Our target is a WYL domain-containing protein from Acinetobacter.

Target sequence: MNLRIGLVRKKKEIVLSVQHQAAEHFEQRQLFSEQKIMKKNDDGSLIISSRIAHQDQIKSLIRFWIPHVKVISPIELQQSVESDLKSYLEI

Starting antibody Fv, with heavy (H:) and light (L:) chains each numbered sequentially: VH: EVQLVQSGAEVKKPGESLKISCQAFGYTSKANQIEWIRQMPGQGLEWIGLIAVDLGPANYNENFKGQATLSADKSSSTAYLQWSSLKASDTAMYFCARINTKPKLQNYLLYWGQGTMVTVSS VL: DVVMTQTPLSLPVTPGEPASISCTSGQSLLDSDGNNQLHWYLQKPGQSPKLLIYKASNRASGVPDRFSGSGSGTDFTLKISRVEAEDVGVYFCSQGLELPATFGQGTKLEIK

In silico complex, binder last:
Amino acid sequence: MNLRIGLVRKKKEIVLSVQHQAAEHFEQRQLFSEQKIMKKNDDGSLIISSRIAHQDQIKSLIRFWIPHVKVISPIELQQSVESDLKSYLEI
Amino acid sequence: EVQLVQSGAEVKKPGESLKISCQAFGYTSKANQIEWIRQMPGQGLEWIGLIAVDLGPANYNENFKGQATLSADKSSSTAYLQWSSLKASDTAMYFCARINTKPKLQNYLLYWGQGTMVTVSS
Amino acid sequence: DVVMTQTPLSLPVTPGEPASISCTSGQSLLDSDGNNQLHWYLQKPGQSPKLLIYKASNRASGVPDRFSGSGSGTDFTLKISRVEAEDVGVYFCSQGLELPATFGQGTKLEIK
């Protein structure tokens, strides 16, 4: 059922860690939907947020950036990514 | 400044593979990203993907996953676009491009290669 | 994917007269910092696209001040105050907010 006056897709916030080796890439280019840099740690790593309506595309992006990107929250998303990786490695 | 030089035009038959290159000159940033865009004859621009040349990660347009593969040679600052099993509908001009490195969050393509024309015909 | 719609697709203009191109997006292009991630490119005949306007209203280096961009959110406009012969080509709007980057279909500007 559609809202006639402005379909607003329910976007959920995810929080990611970015290793220092990849940090500059995320600082110069918005790679994740509605990306915001929340913190730059002393070691040069980042905590970033993203807002996304659909989980399947975010998981694809996370996988391409492994091991440089991990999900901090929601934990269910990180568990889903880990499950896919274990299945790929047959462990 | 930054210049992107692409490999020369190619004529291919359906079913053949493609590998074209984009070499960057004048780079000063370690966070080197190259983006690929195609333009079919008489049509608009389609974003294919980007690659972090120094690290290897790539982001792909879903429409081209399984067909396009991005790779890089870090030592020569060269990005590659590979295309498996070409179809006639893959006939297009292929551009590489790059954002401005500073200031942060520059989500626009400032530097463009000259384009590589790829013709796929029987 | 964010759909980008340009009008008109063909724009014949008498030299010295103004021109205007509209671009609308399927969703707001405001990022979390309040910047509109809407950009304009000009592809002159036989050339690669070249950045013209970035973040809705900022002219790229070397772009004459007869070019101006305006708009916010979902509706954007490129204006040329006095068209010159060198302005012939295809104008594309593009969004940089979301990957994949997406482009309008292009507006072909011609001298009539």

Every structure and binding outcome here is a model's prediction, and none has been measured.

## Step 1: Three loops

Introduced together, H:L55F, H:T101A and L:L99P lower the predicted affinity. In CDR-H2, phenylalanine keeps the leucine's contacts with target Q21, A22, H25 and H68 and adds W65. In CDR-L3, proline trades target L31 for Q30, F32 and S33, while H:101 only grazes Q28 either way. These contacts don't explain the loss, and we keep the start as our working design.

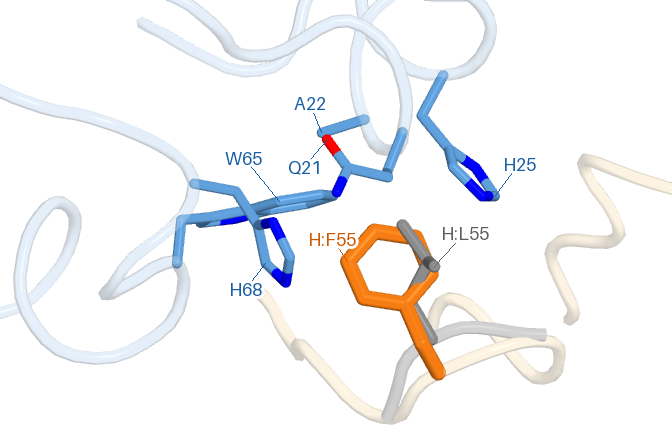
H:L55F beside target Q21, A22, H25, W65 and H68, with the old side chain gray, the new orange and the target blue. Dashes in these pictures mark polar contacts in a single prediction; a bond that most other predictions lack is treated as absent in the text.

## Step 2: CDR-H2 and CDR-H3

Carrying H:L55F, H:P57L and H:L105D, the modelled complex appears far less stable than the working design. Originally, H:P57 rests on target W65, and H:L105 in CDR-H3 skims the stretch from F26 to Q30. The model cannot place the variant reliably, so we have no new contacts to read and no single edit to blame.

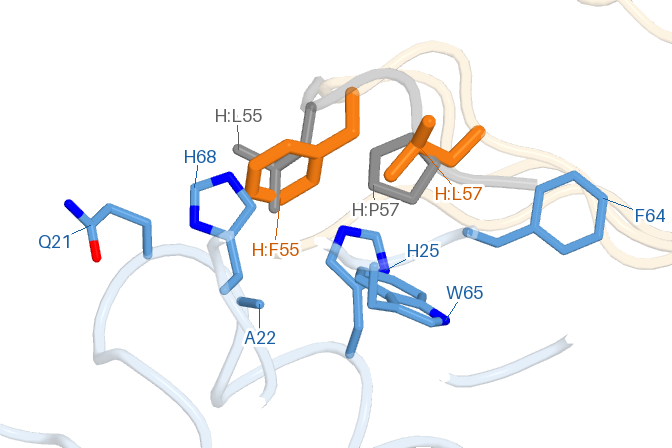
H:L55F and H:P57L with target Q21, A22, H25, F64, W65 and H68.

## Step 3: Heavy position 55

Given H:L55N, the model expects greatly diminished binding. It also fails to settle on a pose. Asparagine is about the size of leucine but polar, which suggests that the patch around target A22 and H25 needs a nonpolar partner.

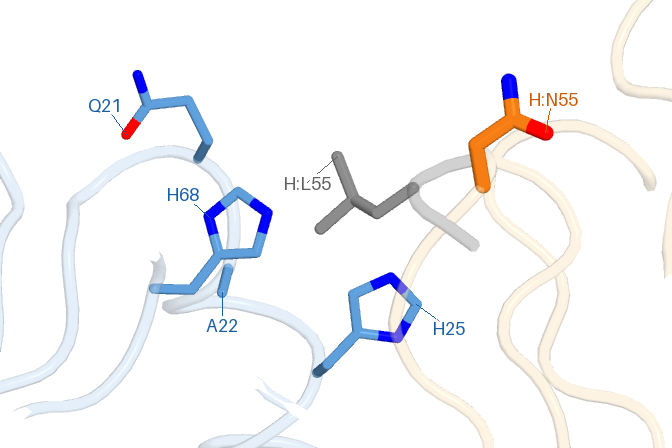
H:L55N, laid onto the earlier pose, with target Q21, A22, H25 and H68.

## Step 4: Heavy position 107

For H:N107D, the prediction is essentially unaltered binding. This CDR-H3 asparagine hydrogen-bonds to target R29 and the backbone of Q30. Aspartate makes a salt bridge with R29 but gives up the backbone bond, plausibly an even trade. We stay with the start.

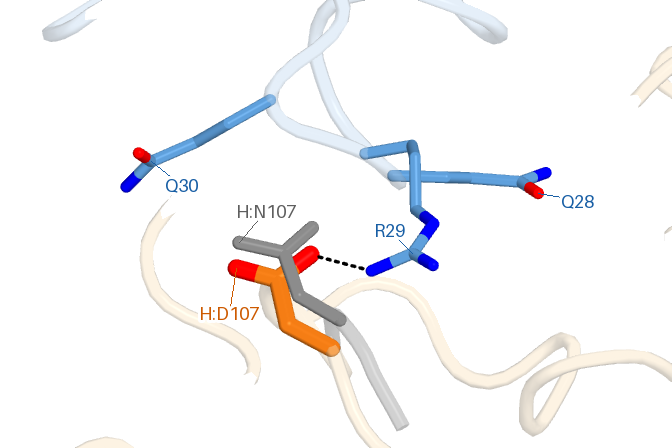
H:N107D with target Q28, R29 and Q30.

## Step 5: Across both chains

The variant with H:Q33T, H:L105Q and L:L99Y looks, to the model, like a better binder than the working design. In CDR-H1, threonine keeps a hydrogen bond to target H25, though it loses the glutamine's packing and its bond to the backbone.

Now look at H:105. Where leucine only brushed the surface, glutamine hydrogen-bonds to Q35 and the backbone of F26 and E27, and lies against Q30 and I37. Its main chain pairs with E27 and Q28, and that of H:Q106 with Q30. Meanwhile, L:Y99 keeps target L31, adds packing on Q30 and F32, and hydrogen-bonds to R29, Q30 and S33.

Satisfying the target's exposed polar groups may be what helps, but we cannot divide the credit. All three edits enter the working design.

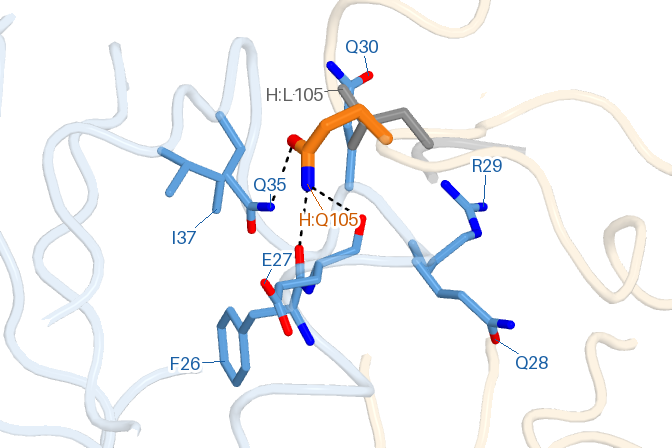
H:L105Q with target F26 through Q30, Q35 and I37.

## Step 6: CDR-H1 and CDR-H2

Compared with the working design, the binder carrying H:S29H, H:N32Q and H:P57F shows a large loss of predicted affinity. Histidine keeps the serine's hydrogen bond to target Q28 and adds E24, H:32 stays marginal to H25, and phenylalanine extends from W65 to H68. Elsewhere, H:E62 leaves target Q57. Little here accounts for so large a drop.

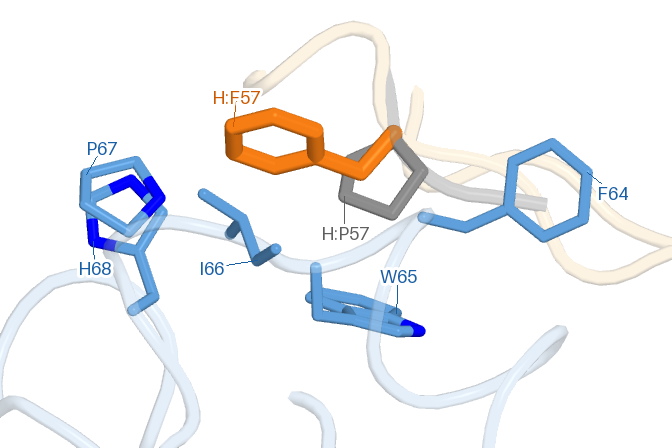
H:P57F with target F64 through H68.

## Step 7: Heavy position 57

Introduced alone, H:P57K compromises the predicted affinity. Lysine keeps the proline's contact with target W65, reaches H68 and hydrogen-bonds to the backbone of I66, while H:E62 again leaves Q57. Perhaps placing a charge on this largely nonpolar surface costs more than the bond repays.

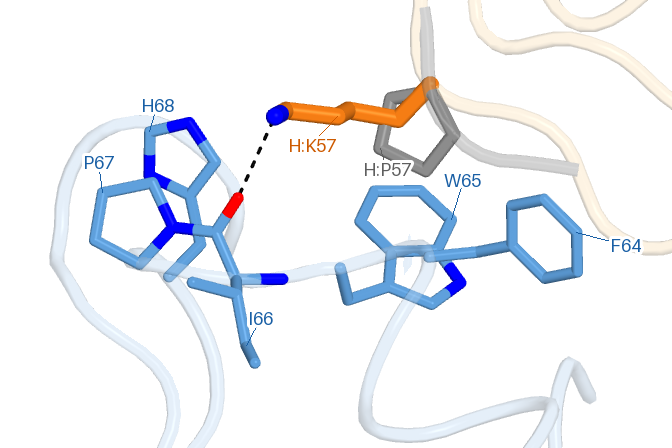
H:P57K with target F64 through H68.

## Step 8: Back to heavy 107

With H:N107Y, the modelled complex appears much less stable than the working design. The asparagine's hydrogen bond to target Q30 gives way to a ring lying against R29. The neighbors suffer too: H:Q105 loses Q35, and H:Q106 loses its main-chain bonds to Q28 and Q30. Since aspartate was tolerated earlier, bulk is the likely problem.

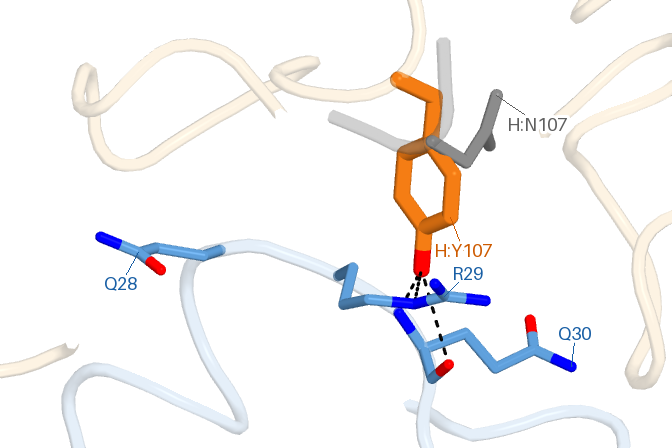
H:N107Y with target Q28, R29 and Q30, the old binder laid onto the new pose.

## Step 9: Heavy position 32

Given H:N32I, the model expects binding to stay about the same. Both side chains merely graze target H25, so swapping polar for nonpolar probably has little to act on. We keep the asparagine.

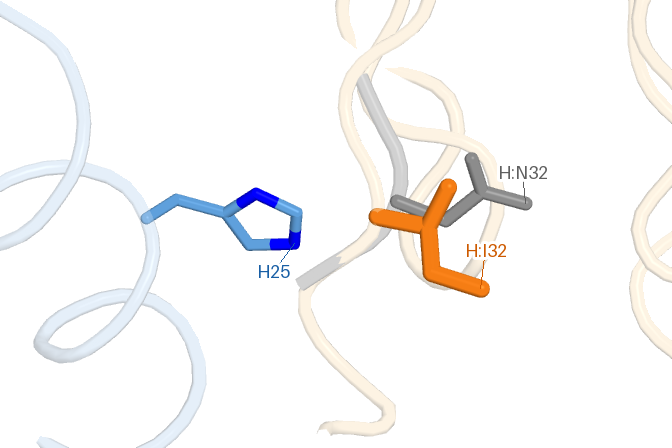
H:N32I beside target H25.

## Step 10: Heavy 58, 59 and 101

For H:A58L, H:N59M and H:T101L, the model reports severely impaired binding. Leucine at H:58 settles onto target W65, which alanine hardly reached, and H:101 keeps its main-chain bond to Q28. Methionine at H:59 packs against target L31 and L61 but drops the asparagine's hydrogen bonds to W65 and the L31 backbone. That exchange may be costly, though it isn't tested alone.

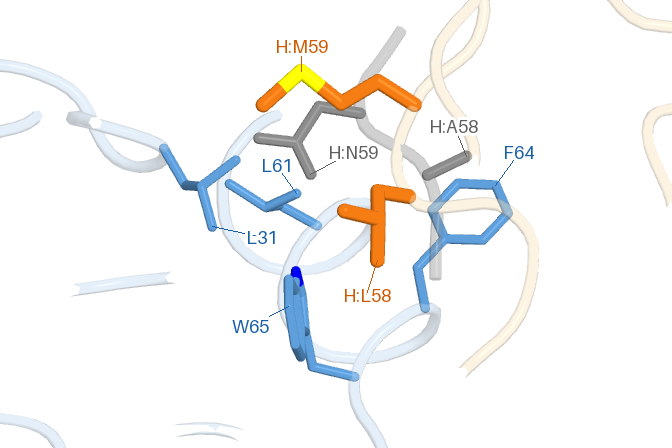
H:N59M and H:A58L with target L31, L61, F64 and W65.

## Step 11: The heavy-chain loops

The variant with H:A31Y, H:L55I and H:Q105Y is predicted to be a far worse binder than the working design. H:31 still sits against target E24 and H25, and H:55 keeps A22 while trading H68 for H25. Tyrosine at H:105, however, makes no lasting contact, so the glutamine's whole network disappears. That is our leading suspect, with the other edits still possible contributors.

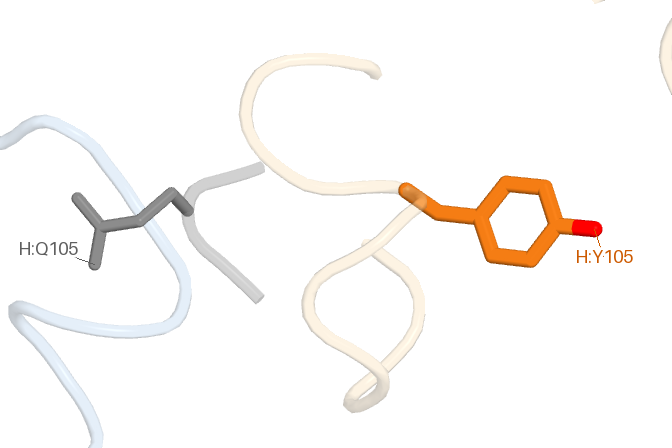
H:Q105Y, the old binder laid onto the new pose, with no target residue near enough to draw.

## Step 12: CDR-H3 and CDR-L3

Relative to the working design, the binder carrying H:I99V, H:P103K and L:A101L loses predicted affinity. The shorter valine keeps target R29 but no longer reaches Q28. Where proline barely met Q28, lysine touches E24 and forms a salt bridge with E27, but also approaches the like-charged K40. L:101 stays off the target. Elsewhere, H:E35 loses its salt bridge to R29, so these costs may outweigh the new ion pair.

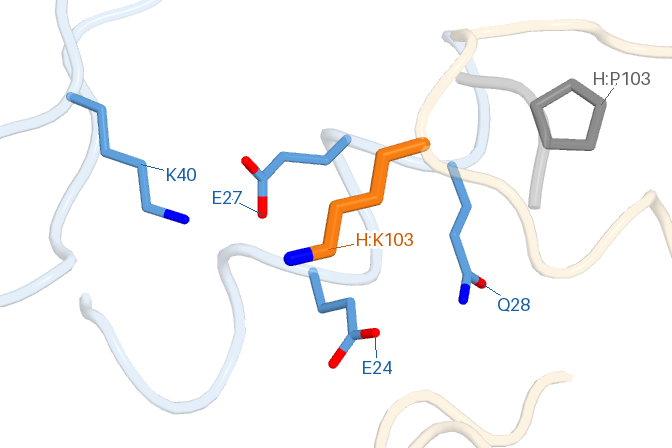
H:P103K with target E24, E27, Q28 and K40, the old binder laid onto the new pose.

## Step 13: Back to heavy 32

Introduced into the binder, H:N32R roughly conserves the predicted affinity. Like asparagine and isoleucine, arginine only skims target H25, reinforcing the impression of a permissive position. The working design stands.

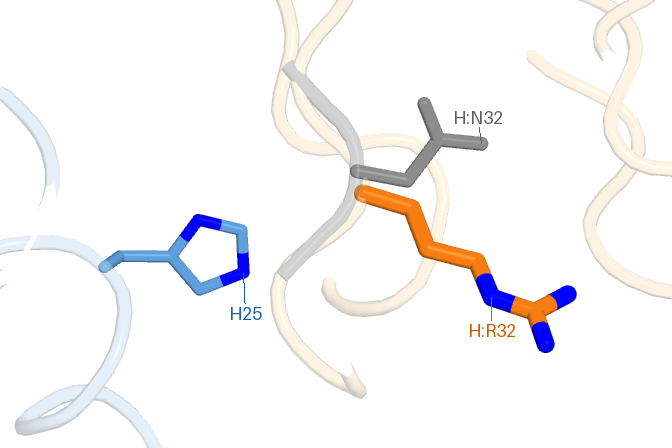
H:N32R beside target H25.

## Step 14: Heavy position 50

Carrying H:L50W, the modelled complex appears far less stable than the working design. This CDR-H2 leucine fits against target R29 and L31. With tryptophan, no dependable pose emerges, possibly because the large, rigid ring has no room.

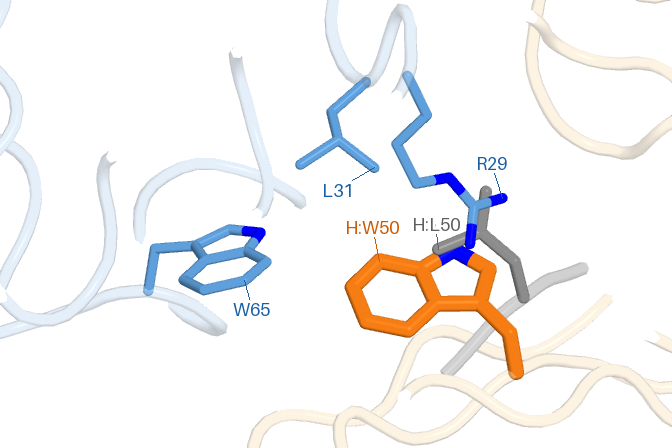
H:L50W with target R29, L31 and W65.

## Step 15: Back to heavy 55

Given H:L55D, the model expects much weaker binding. In the working design, the leucine contacts target A22 and H68, and with aspartate the pose becomes uncertain. Neutral asparagine fared similarly, so the loss of a nonpolar side chain explains both better than charge does.

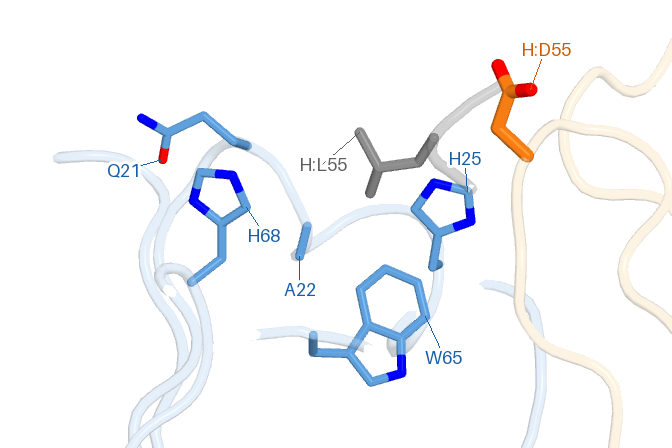
H:L55D with target Q21, A22, H25, W65 and H68.

## Step 16: Back to heavy 57

For H:P57I, the prediction is improved binding. Isoleucine lies against target W65, just as proline did, but the surroundings shift. H:N59 moves from L31 and L61 to pack on F64 and W65, and L:Y99 gains L61. A branched, uncharged side chain may suit the tryptophan's surface better than proline or lysine does. H:P57I joins the working design.

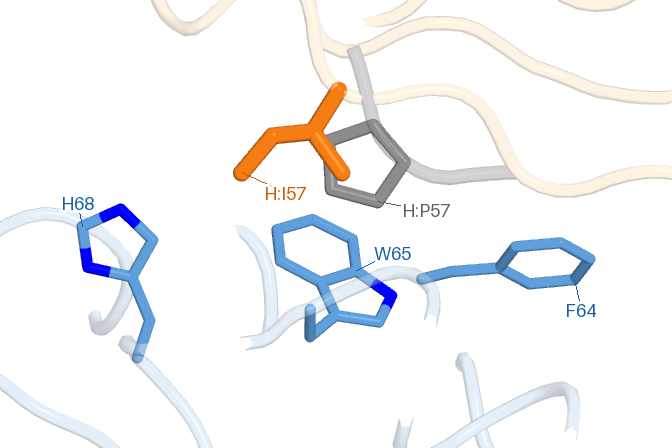
H:P57I with target F64, W65 and H68.

## Step 17: CDR-H2 and CDR-L3

The variant with H:A52P, H:I57R and L:Y99L looks, in the model, like a far worse binder than the working design. Beforehand, H:A52 touches target H25, H:I57 covers W65, and L:Y99 packs on Q57 and L61 while its backbone bonds to S33. The variant has no trustworthy pose. Arginine may share lysine's difficulty at H:57, but we cannot separate the edits.

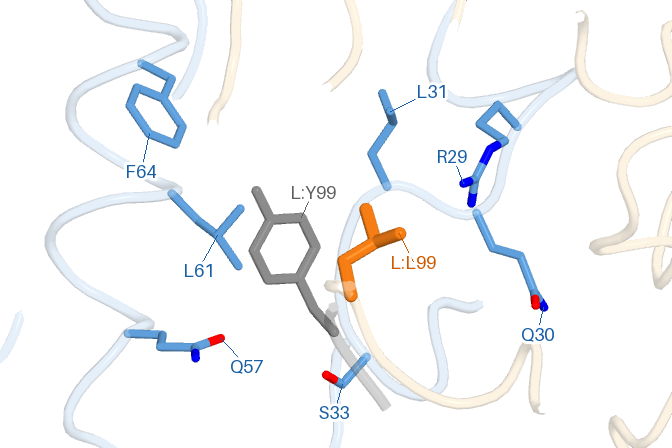
L:Y99L, laid onto the earlier pose, with target R29, Q30, L31, S33, Q57, L61 and F64.

## Step 18: Light position 31

Against the working design, the binder carrying L:D31S shows a large loss of predicted affinity. This CDR-L1 aspartate lies against target E34, whereas serine makes no stable contact. You might expect separating two acids to help. Yet H:K104 also loses its salt bridge to E27, and H:L50 leaves target L31, hinting that the aspartate supports the overall pose.

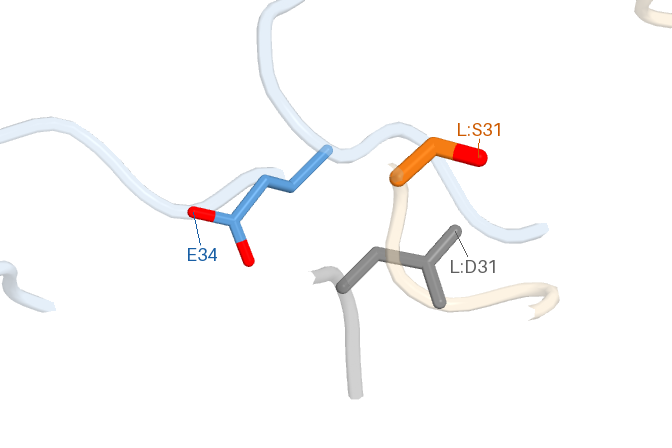
L:D31S beside target E34.

## What this target wants

Our best design comes from step 16. It carries H:Q33T, H:P57I, H:L105Q and L:L99Y, and is predicted to bind far better than the start.

Final sequence: VH: EVQLVQSGAEVKKPGESLKISCQAFGYTSKANTIEWIRQMPGQGLEWIGLIAVDLGIANYNENFKGQATLSADKSSSTAYLQWSSLKASDTAMYFCARINTKPKQQNYLLYWGQGTMVTVSS VL: DVVMTQTPLSLPVTPGEPASISCTSGQSLLDSDGNNQLHWYLQKPGQSPKLLIYKASNRASGVPDRFSGSGSGTDFTLKISRVEAEDVGVYFCSQGLEYPATFGQGTKLEIK

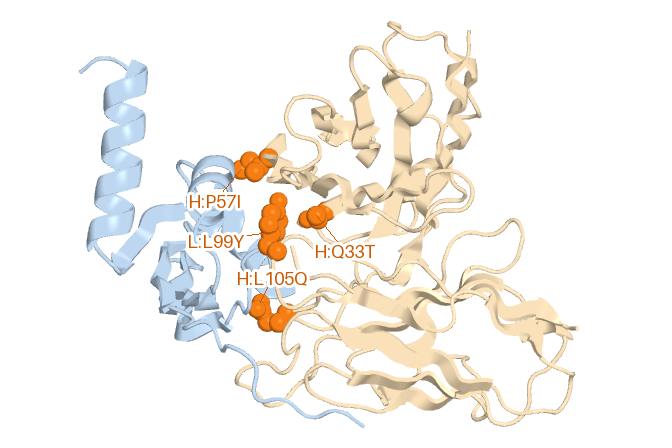
The final complex, with the target pale blue, the binder pale orange and side chains changed from the start as orange spheres.

Along target F26 to K36, the predictions favor a polar partner. H:Q105 and H:Q106 bond to the backbone, H:107 suits a small polar residue, and H:E35, H:K104 and L:D33 pair with R29, E27 and K36. At target H25, H:T33 and H:D54 supply hydrogen bonds. The favored H:T33, H:Q105 and L:Y99 arrived together, so their individual worth remains uncertain.

For packing, the predictions favor moderate nonpolar side chains: H:L55 on target A22 and H25, H:L50 on L31, and H:I57 on W65. Nearby, H:N59 also bonds to W65, and L:Y99 covers Q57 and L61.

They also favor keeping L:D31, while H:32 tolerates varied chemistry. They argue against asparagine or aspartate at H:55, lysine at H:57, and large rings at H:50 or H:107.